Scientist: The target is a Rhodomicrobium protein containing a histidine phosphotransferase ChpT C-terminal domain: MTDARLDDTALAALISSKICHDLAGQIGAINNGLELLEEENDEDTRFYALELIQNSAKAAWAQLDFNRLAFGVSSSLGALVPVQHIEQVARRYLENGKRRLHWQANVPEIEKEHARLLMALLGVSINALPAGGDYYLGLSASKTRAGRSRFKLIILCRGRAARVPEGVAEVFAGDMTRTIDGRLVIAYYATRLATEASLKLSALKEGEDILFTLEPR

The starting design is a 70-residue minibinder: KKKKKKKKEELEEEWIPAFLSYLLDLWAKEDDDDDDDGDDDDDDGFLSPKEIMRLFKEFLKAFRKELKKQ

Folding the sequences together gives this model.
């Protein structure tokens, strides 16, 4: 029982802390823009301030929508989430001038637990390309004749300085001695979700390519 | 410069979706093979992460060859 794994209370605290930290950055940028508008500044500086506020607010909304999918509760058993909505949230969260998302899915809806896992893994994958680049996301969902769900997902990350973020491969492999902090909490959460969904989660690096996969056990 | 960038973007719009679509087709074939589950002792036919990476590298090679022709 006393493994290196987090109990639920500690996991909730770390996730809550990460959520607050990420949003605080966007709110801070908004406040900086508002301070610039309060000062005597030329038109170029005022335009910059308005753009900073607008972009930070958009980023904050994208972060909020990401958090709802990644950490939200299910109100009913077997709830489904439209893939079009998941893609929209993923693009708003991930894409900017340096990151591009390429998306393919074979179904119009997936179970909410799979949507959670997808968003958590997307969150881990951002740190695989510190200089940005291309993310190729493919997902497949189906059911067996017995009615059991089957889910497969890749996120392939290609870019300069690509890497599996430190500690992530060990967490995915179930390293019981690894200390989980705010940098690793989402990887740990994804590992917990994958286990609960009977999915195998892995990360592979070859050159400038990082491949995250989810597949049935 | 700008002409090469535009050509590259046009080819990427063809090759990138092709890779993901091909992978999804292979997964659909795996799913069809698995549905006969009376006896689930072994099998094979899984696309492993290493095989998926290898497929991607093959698509990149094809993309680079096509880019040189253009």
């Amino acid at each position: 029982m006393t493994d290196a794994r987090l109990d639920d209370t500690a996991l909730a605290a770390l996730i809550s802390s990460k959520i607050c930290h990420d949003l605080a950055g966007q709110i801070g940028a908004i406040n900086n823009g508002l301070e610039l508008l309060e000062e005597e500044n030329d038109e170029d500086t005022r335009f910059y301030a308005l753009e900073l506020i607008q972009n930070s607010a958009k980023a904050a909304w994208a972060q909020l929508d990401f958090n709802r999918l990644a950490f939200g509760v299910s109100s009913s058993l077997g709830a489904l989430v439209p893939v079009q909505h998941i893609e929209q949230v993923a693009r708003r969260y991930l894409e900017n001038g340096k990151r591009r998302l390429h998306w393919q899915a074979n179904v119009p809806e997936i179970e909410k637990e799979h949507a959670r896992l997808l968003m958590a893994l997307l969150g881990v994958s951002i740190n695989a390309l510190p200089a940005g680049g291309d993310y190729y996301l493919g997902l497949s969902a189906s059911k067996t004749r017995a009615g059991r769900s089957r889910f497969k997902l890749i996120i392939l990350c290609r870019g300069r300085a690509a890497r599996v973020p430190e500690g992530v491969a060990e967490v995915f492999a179930g390293d019981m001695t690894r200390t989980i902090d705010g940098r690793l909490v989402i990887a740990y959460y994804a590992t917990r979700l994958a286990t609960e969904a009977s999915l195998k989660l892995s990360a592979l690096k070859e050159g400038e390519d990082i491949l995250f996969t989810l597949e049935p056990r | 410069k700008k002409k090469k960038k535009k050509k590259k973007e046009e080819l990427e719009e063809e090759w990138i979706p092709a890779f993901l679509s091909y992978l999804l087709d292979l997964w659909a074939k795996e799913d069809d093979d698995d549905d006969d589950d009376g006896d689930d002792d072994d099998d094979d036919g899984f696309l492993s992460p290493k095989e998926i990476m290898r497929l991607f590298k093959e698509f990149l090679k094809a993309f680079r060859k096509e880019l040189k022709k253009q």

How does it sit?

Colleague: Two helices lie across the target's beta strands. From the first, binder I16, L20, L23, L24 and W27 cover a patch that includes target Y136 and I154, while binder E30, D31 and D35 pair with target K152 and R150. The second brings P49, I52, M53 and F56 against the stretch from target L156 to T213. All the structures and binding effects here are computed predictions, not laboratory measurements.

Scientist: How would L20M/P49A change the interaction with the target?

Colleague: It would weaken it greatly, by prediction. Binder L20 normally rests against target H102, Q104, Y136 and L137, and binder P49 against target T213. The variant has no reliable docking position. Flexible methionine may fit less snugly than leucine, but either swap could be responsible.

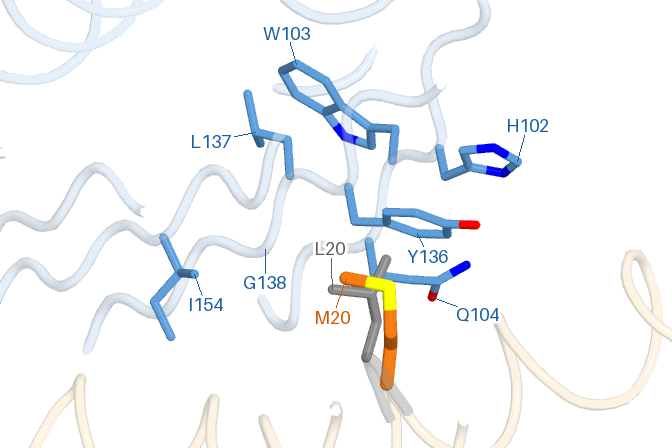
L20M near target H102, Q104, Y136 and L137, with the old side chain gray, the new one orange and the target's residues blue. Only one of the repeated predictions is pictured each time, with dashes for its possible hydrogen bonds; a bond that most other predictions lack is treated as absent in the text.

Scientist: Pick the word for the W27G variant's binding: stronger or weaker?

Colleague: Much weaker, as modelled. The binder's tryptophan spreads over target L139, S140, K152, L153 and I154, and with glycine no convincing complex forms. Losing the ring probably uncovers that whole patch, and glycine may also loosen the helix.

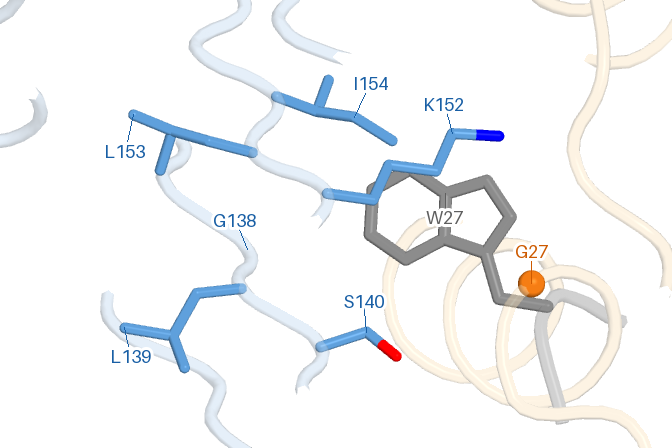
W27G beside target L139, S140, K152, L153 and I154.

Scientist: How does L24K/D31Y look for binding?

Colleague: Very poor; predicted binding deteriorates sharply. Binder L24 lies against target Q104 and A105, while binder D31 hydrogen-bonds to target S142 and forms salt bridges with R150 and K152. The variant's placement is uncertain. Putting a charge into a packed position and removing one that complements the target could each be costly.

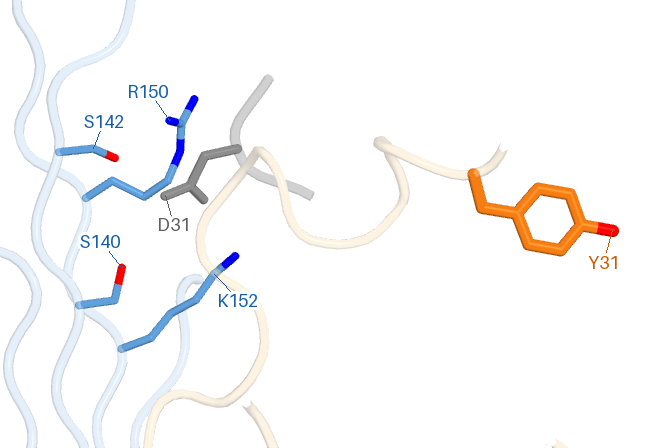
D31Y near target S142, R150 and K152, with the variant laid onto the earlier design's pose.

Scientist: After D34W/K50V, does the binder hold the target more or less avidly?

Colleague: Less avidly, the prediction suggests. Binder D34 only grazes target R150, whereas tryptophan leans on it. Binder position 50 just brushes target L204 either way. Backbone hydrogen bonds to target Q104 appear, but binder L20, W27 and D31 lose their packing against target H102, L139 and R150, respectively. Removing an acid near an arginine may hurt, though the swaps can't be judged separately.

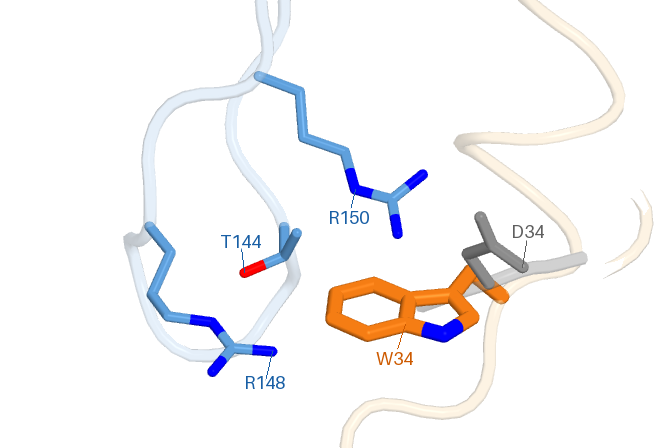
D34W beside target T144, R148 and R150.

Scientist: Good or bad for binding: P17S?

Colleague: Good, according to the prediction, so this becomes the best design so far. Proline at binder position 17 hardly reaches target Q104, while serine makes a backbone hydrogen bond to it. Nearby, binder E12 gains a salt bridge with target R158 and binder E13 settles against target H102, although some contacts go, including binder S21's hydrogen bond to Q104. Proline strains a helix, so replacing it may let this stretch seat better.

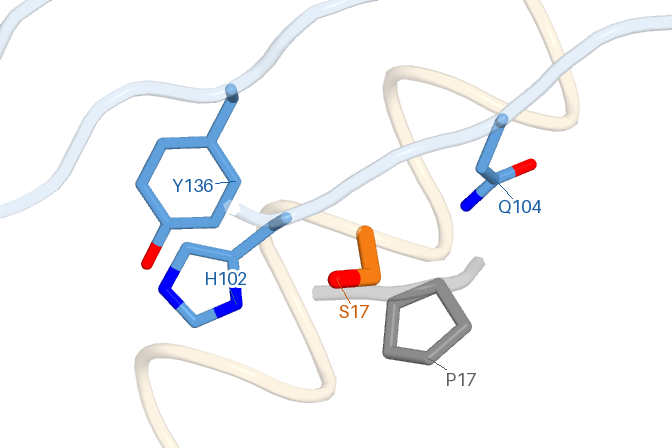
P17S near target H102, Q104 and Y136.

Scientist: With S17 in place, what would D40E do to the interaction?

Colleague: It likely wouldn't change the predicted binding. Position 40 is in the binder's loop, where neither acid keeps a lasting contact with the target. Binder P49 and F56 lose contact with target E215 and R158, at no apparent cost. D40 stays.

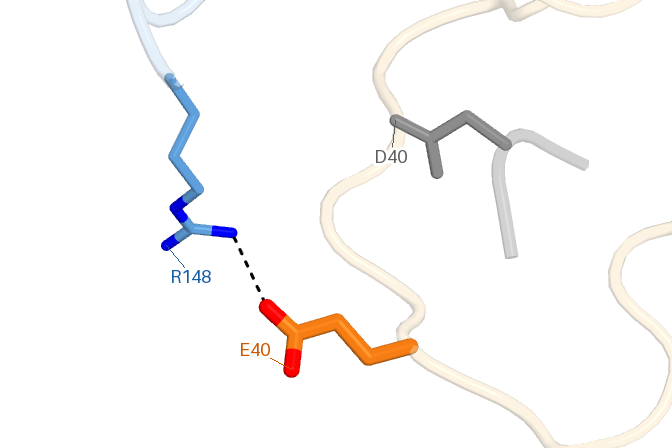
D40E near target R148, with the old binder laid onto the new pose.

Scientist: Stronger or weaker with E12T?

Colleague: Far weaker, computationally. Binder E12 forms that salt bridge with target R158, and the threonine variant finds no dependable position. Threonine is short, uncharged and less suited to a helix. The starting design docks without this bridge, though, so its loss may not be the whole explanation.

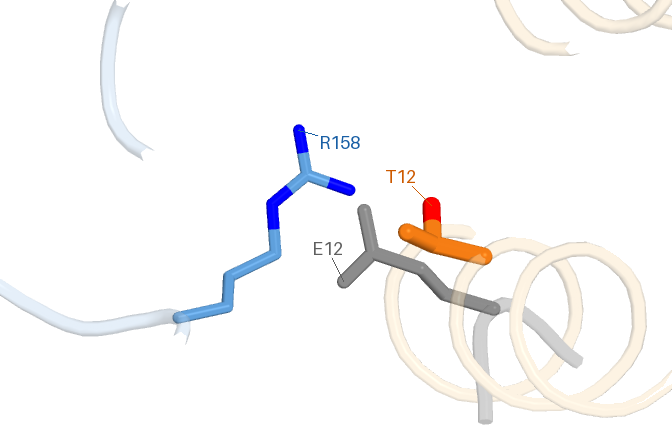
E12T beside target R158.

Scientist: How do the prospects look for D34F/P49R?

Colleague: Poor, with a large drop in expected binding. Binder D34 has no persistent contact in the best design so far, but binder P49 nestles among target S202, L204, T213 and E215. The variant doesn't dock convincingly. Arginine may be too bulky there, although the earlier variant with an aromatic at 34 also fares worse, so neither swap is cleared.

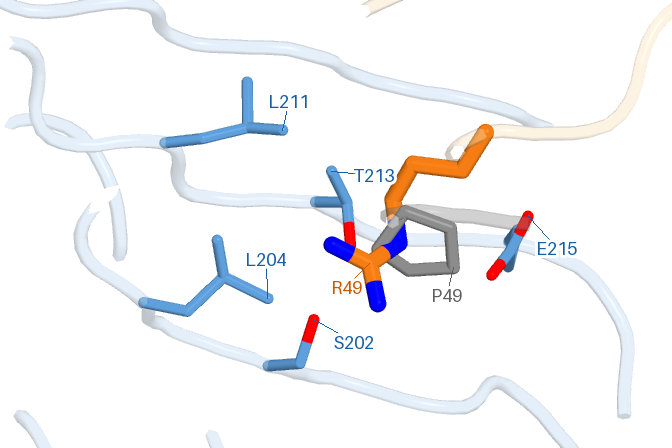
P49R among target S202, L204, T213 and E215.

Scientist: Does P49S on its own make the binder more or less avid?

Colleague: Apparently neither; modelled binding looks unchanged. Serine trades the proline's packing for a backbone hydrogen bond to target E215. Binder I16 gains contact with target L156 and binder D35 a salt bridge with target R145, while binder I52, M53 and F56 each lose a contact. Proline seems dispensable here, but with no gain, P49 stays.

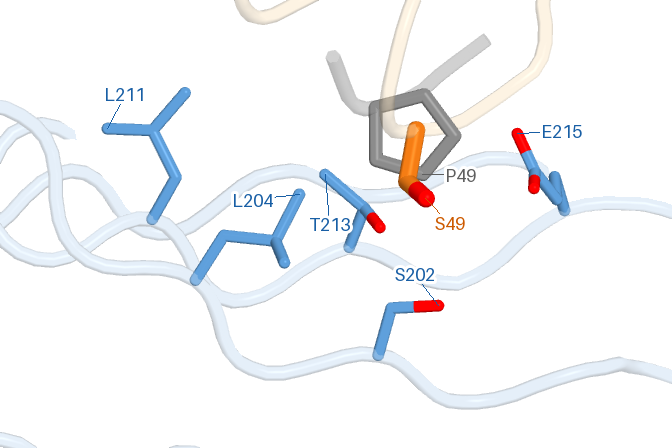
P49S among target S202, L204, T213 and E215.

Scientist: Is L20V/L24F good or bad for binding?

Colleague: Very bad, in the prediction. In the best design so far, binder L20 covers target Y136, L137, G138 and I154, and binder L24 covers target Q104, A105, G138 and L139. No trustworthy arrangement emerges for the variant. Valine might fall short of the strand, or phenylalanine might crowd it. Keeping both positions hydrophobic seems not to be enough.

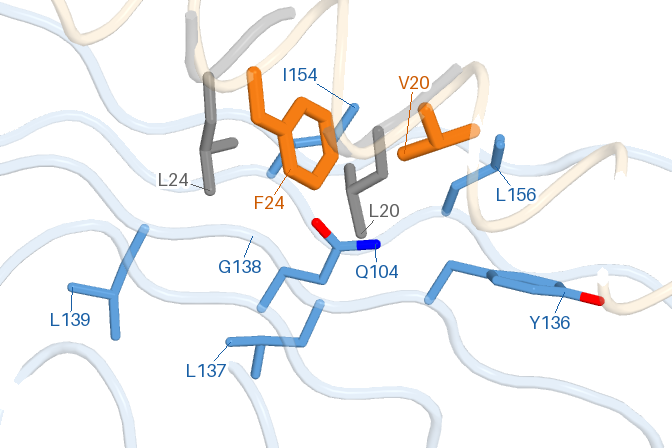
L20V/L24F over target Q104, Y136, G138, L139 and I154, with the variant laid onto the earlier design's pose.

Scientist: How would E13R/K57R affect the interaction?

Colleague: It's predicted to strengthen it, making this the best design so far. Binder E13 pairs with target R100 but sits close to the like-charged D134. Arginine reverses that, bridging to D134 while lying against R100, H102 and D134. At binder position 57, arginine keeps the salt bridge to target D209 and the packing on E206, but loses a hydrogen bond to E206's backbone. The broader packing at 13 might outweigh the repulsion from R100, but the gain belongs to the pair.

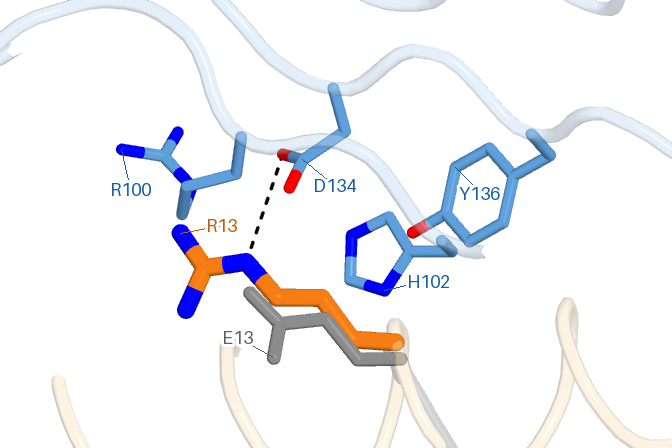
E13R beside target R100, H102 and D134.

Scientist: Building on S17, R13 and R57, is L20I/S21Q stronger or weaker?

Colleague: Neither; the predictions are about equal. Isoleucine at binder position 20 retains target Q104, Y136 and I154 but lets go of L137 and G138. Binder S21 scarcely meets Q104, whereas the longer glutamine hydrogen-bonds to it. That bond brings no net benefit in this pair, and neither swap is kept.

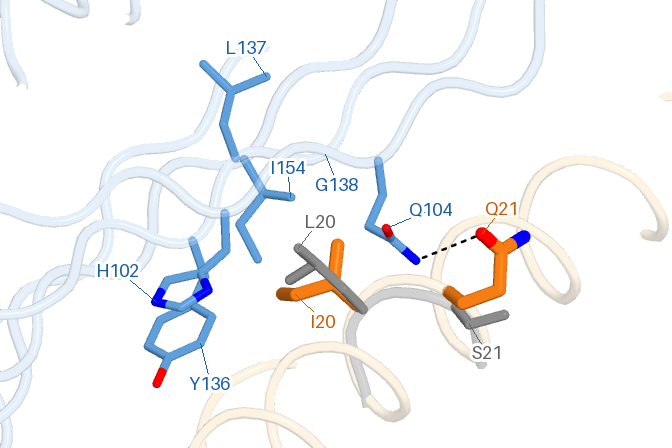
L20I/S21Q near target Q104, Y136, L137, G138 and I154.

Scientist: How does D40E look now that both arginines are present?

Colleague: Unremarkable, with computed binding unchanged. Aspartate has no stable target contact, and glutamate only skims target A146. The extra length probably matters little at this spot in the binder's loop, so D40 remains.

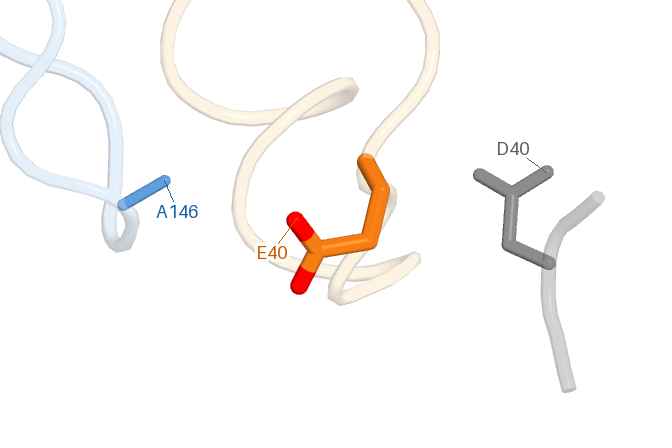
D40E near target A146, with the old binder laid onto the new pose.

Scientist: After S21N, does the binder bind more or less avidly?

Colleague: Neither, it seems from the prediction. Asparagine rests against target Q104, which the binder's serine barely reaches. Binder S17 loses its backbone hydrogen bond to Q104, while binder R57 gains one to the backbone of target E206. These changes may cancel, and S21 stays.

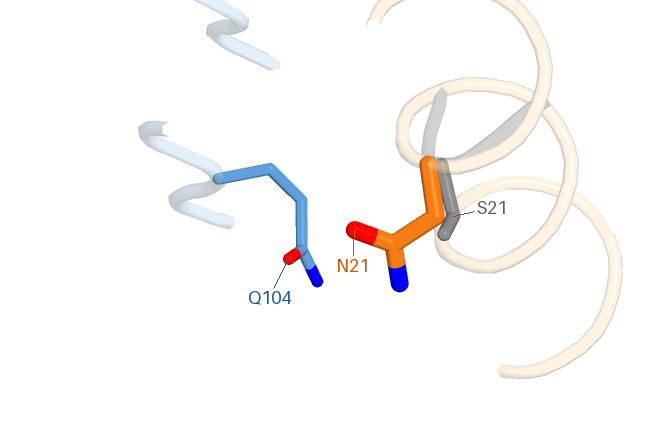
S21N beside target Q104.

Scientist: Good or bad for binding: L20I alone?

Colleague: Neither good nor bad, as modelled. Isoleucine again holds target Q104, Y136 and I154 while giving up L137 and G138, and binder D35 loses its salt bridge with target R150. A differently branched side chain of leucine's size appears to cover enough of the patch. L20 is retained.

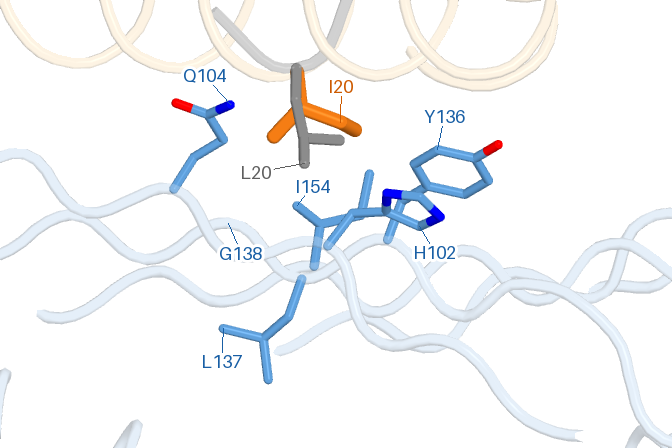
L20I near target Q104, Y136, L137, G138 and I154.

Scientist: So which design is best overall?

Colleague: The one carrying E13R/P17S/K57R. It is predicted to bind better than the start, with a confidently modelled interface: KKKKKKKKEELEREWISAFLSYLLDLWAKEDDDDDDDGDDDDDDGFLSPKEIMRLFREFLKAFRKELKKQ

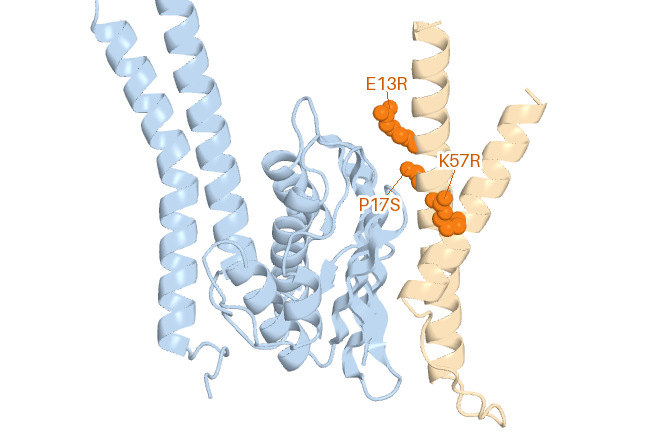
The whole final complex, with the target pale blue, the binder pale orange and side chains that differ from the start as orange spheres.

Scientist: And what does this target want from a binder?

Colleague: The predictions favor a closely fitted hydrophobic face on the first helix: W27 over target K152 to I154, leucine or isoleucine at 20 over target Y136 and I154, and leucine at 24 near target G138. The second helix supports it with I52, M53 and F56, which no variant changes. At binder position 17, serine is preferred to proline, and either serves at 49.

Around that core, they favor acids at binder 12, facing target R158, and at 30, 31 and 35, facing target K152 and R150, though only 12 is changed alone. Arginines at binder 13 and 57, favored as a pair, meet target D134 and D209. The polar swaps at binder 21 and 40 make little difference.

The clearest things to avoid are stripping away W27's ring and replacing E12 with threonine. Lysine or phenylalanine at 24, methionine or valine at 20, tyrosine at 31, aromatics at 34 and arginine at 49 also call for caution, though each appears only alongside another swap.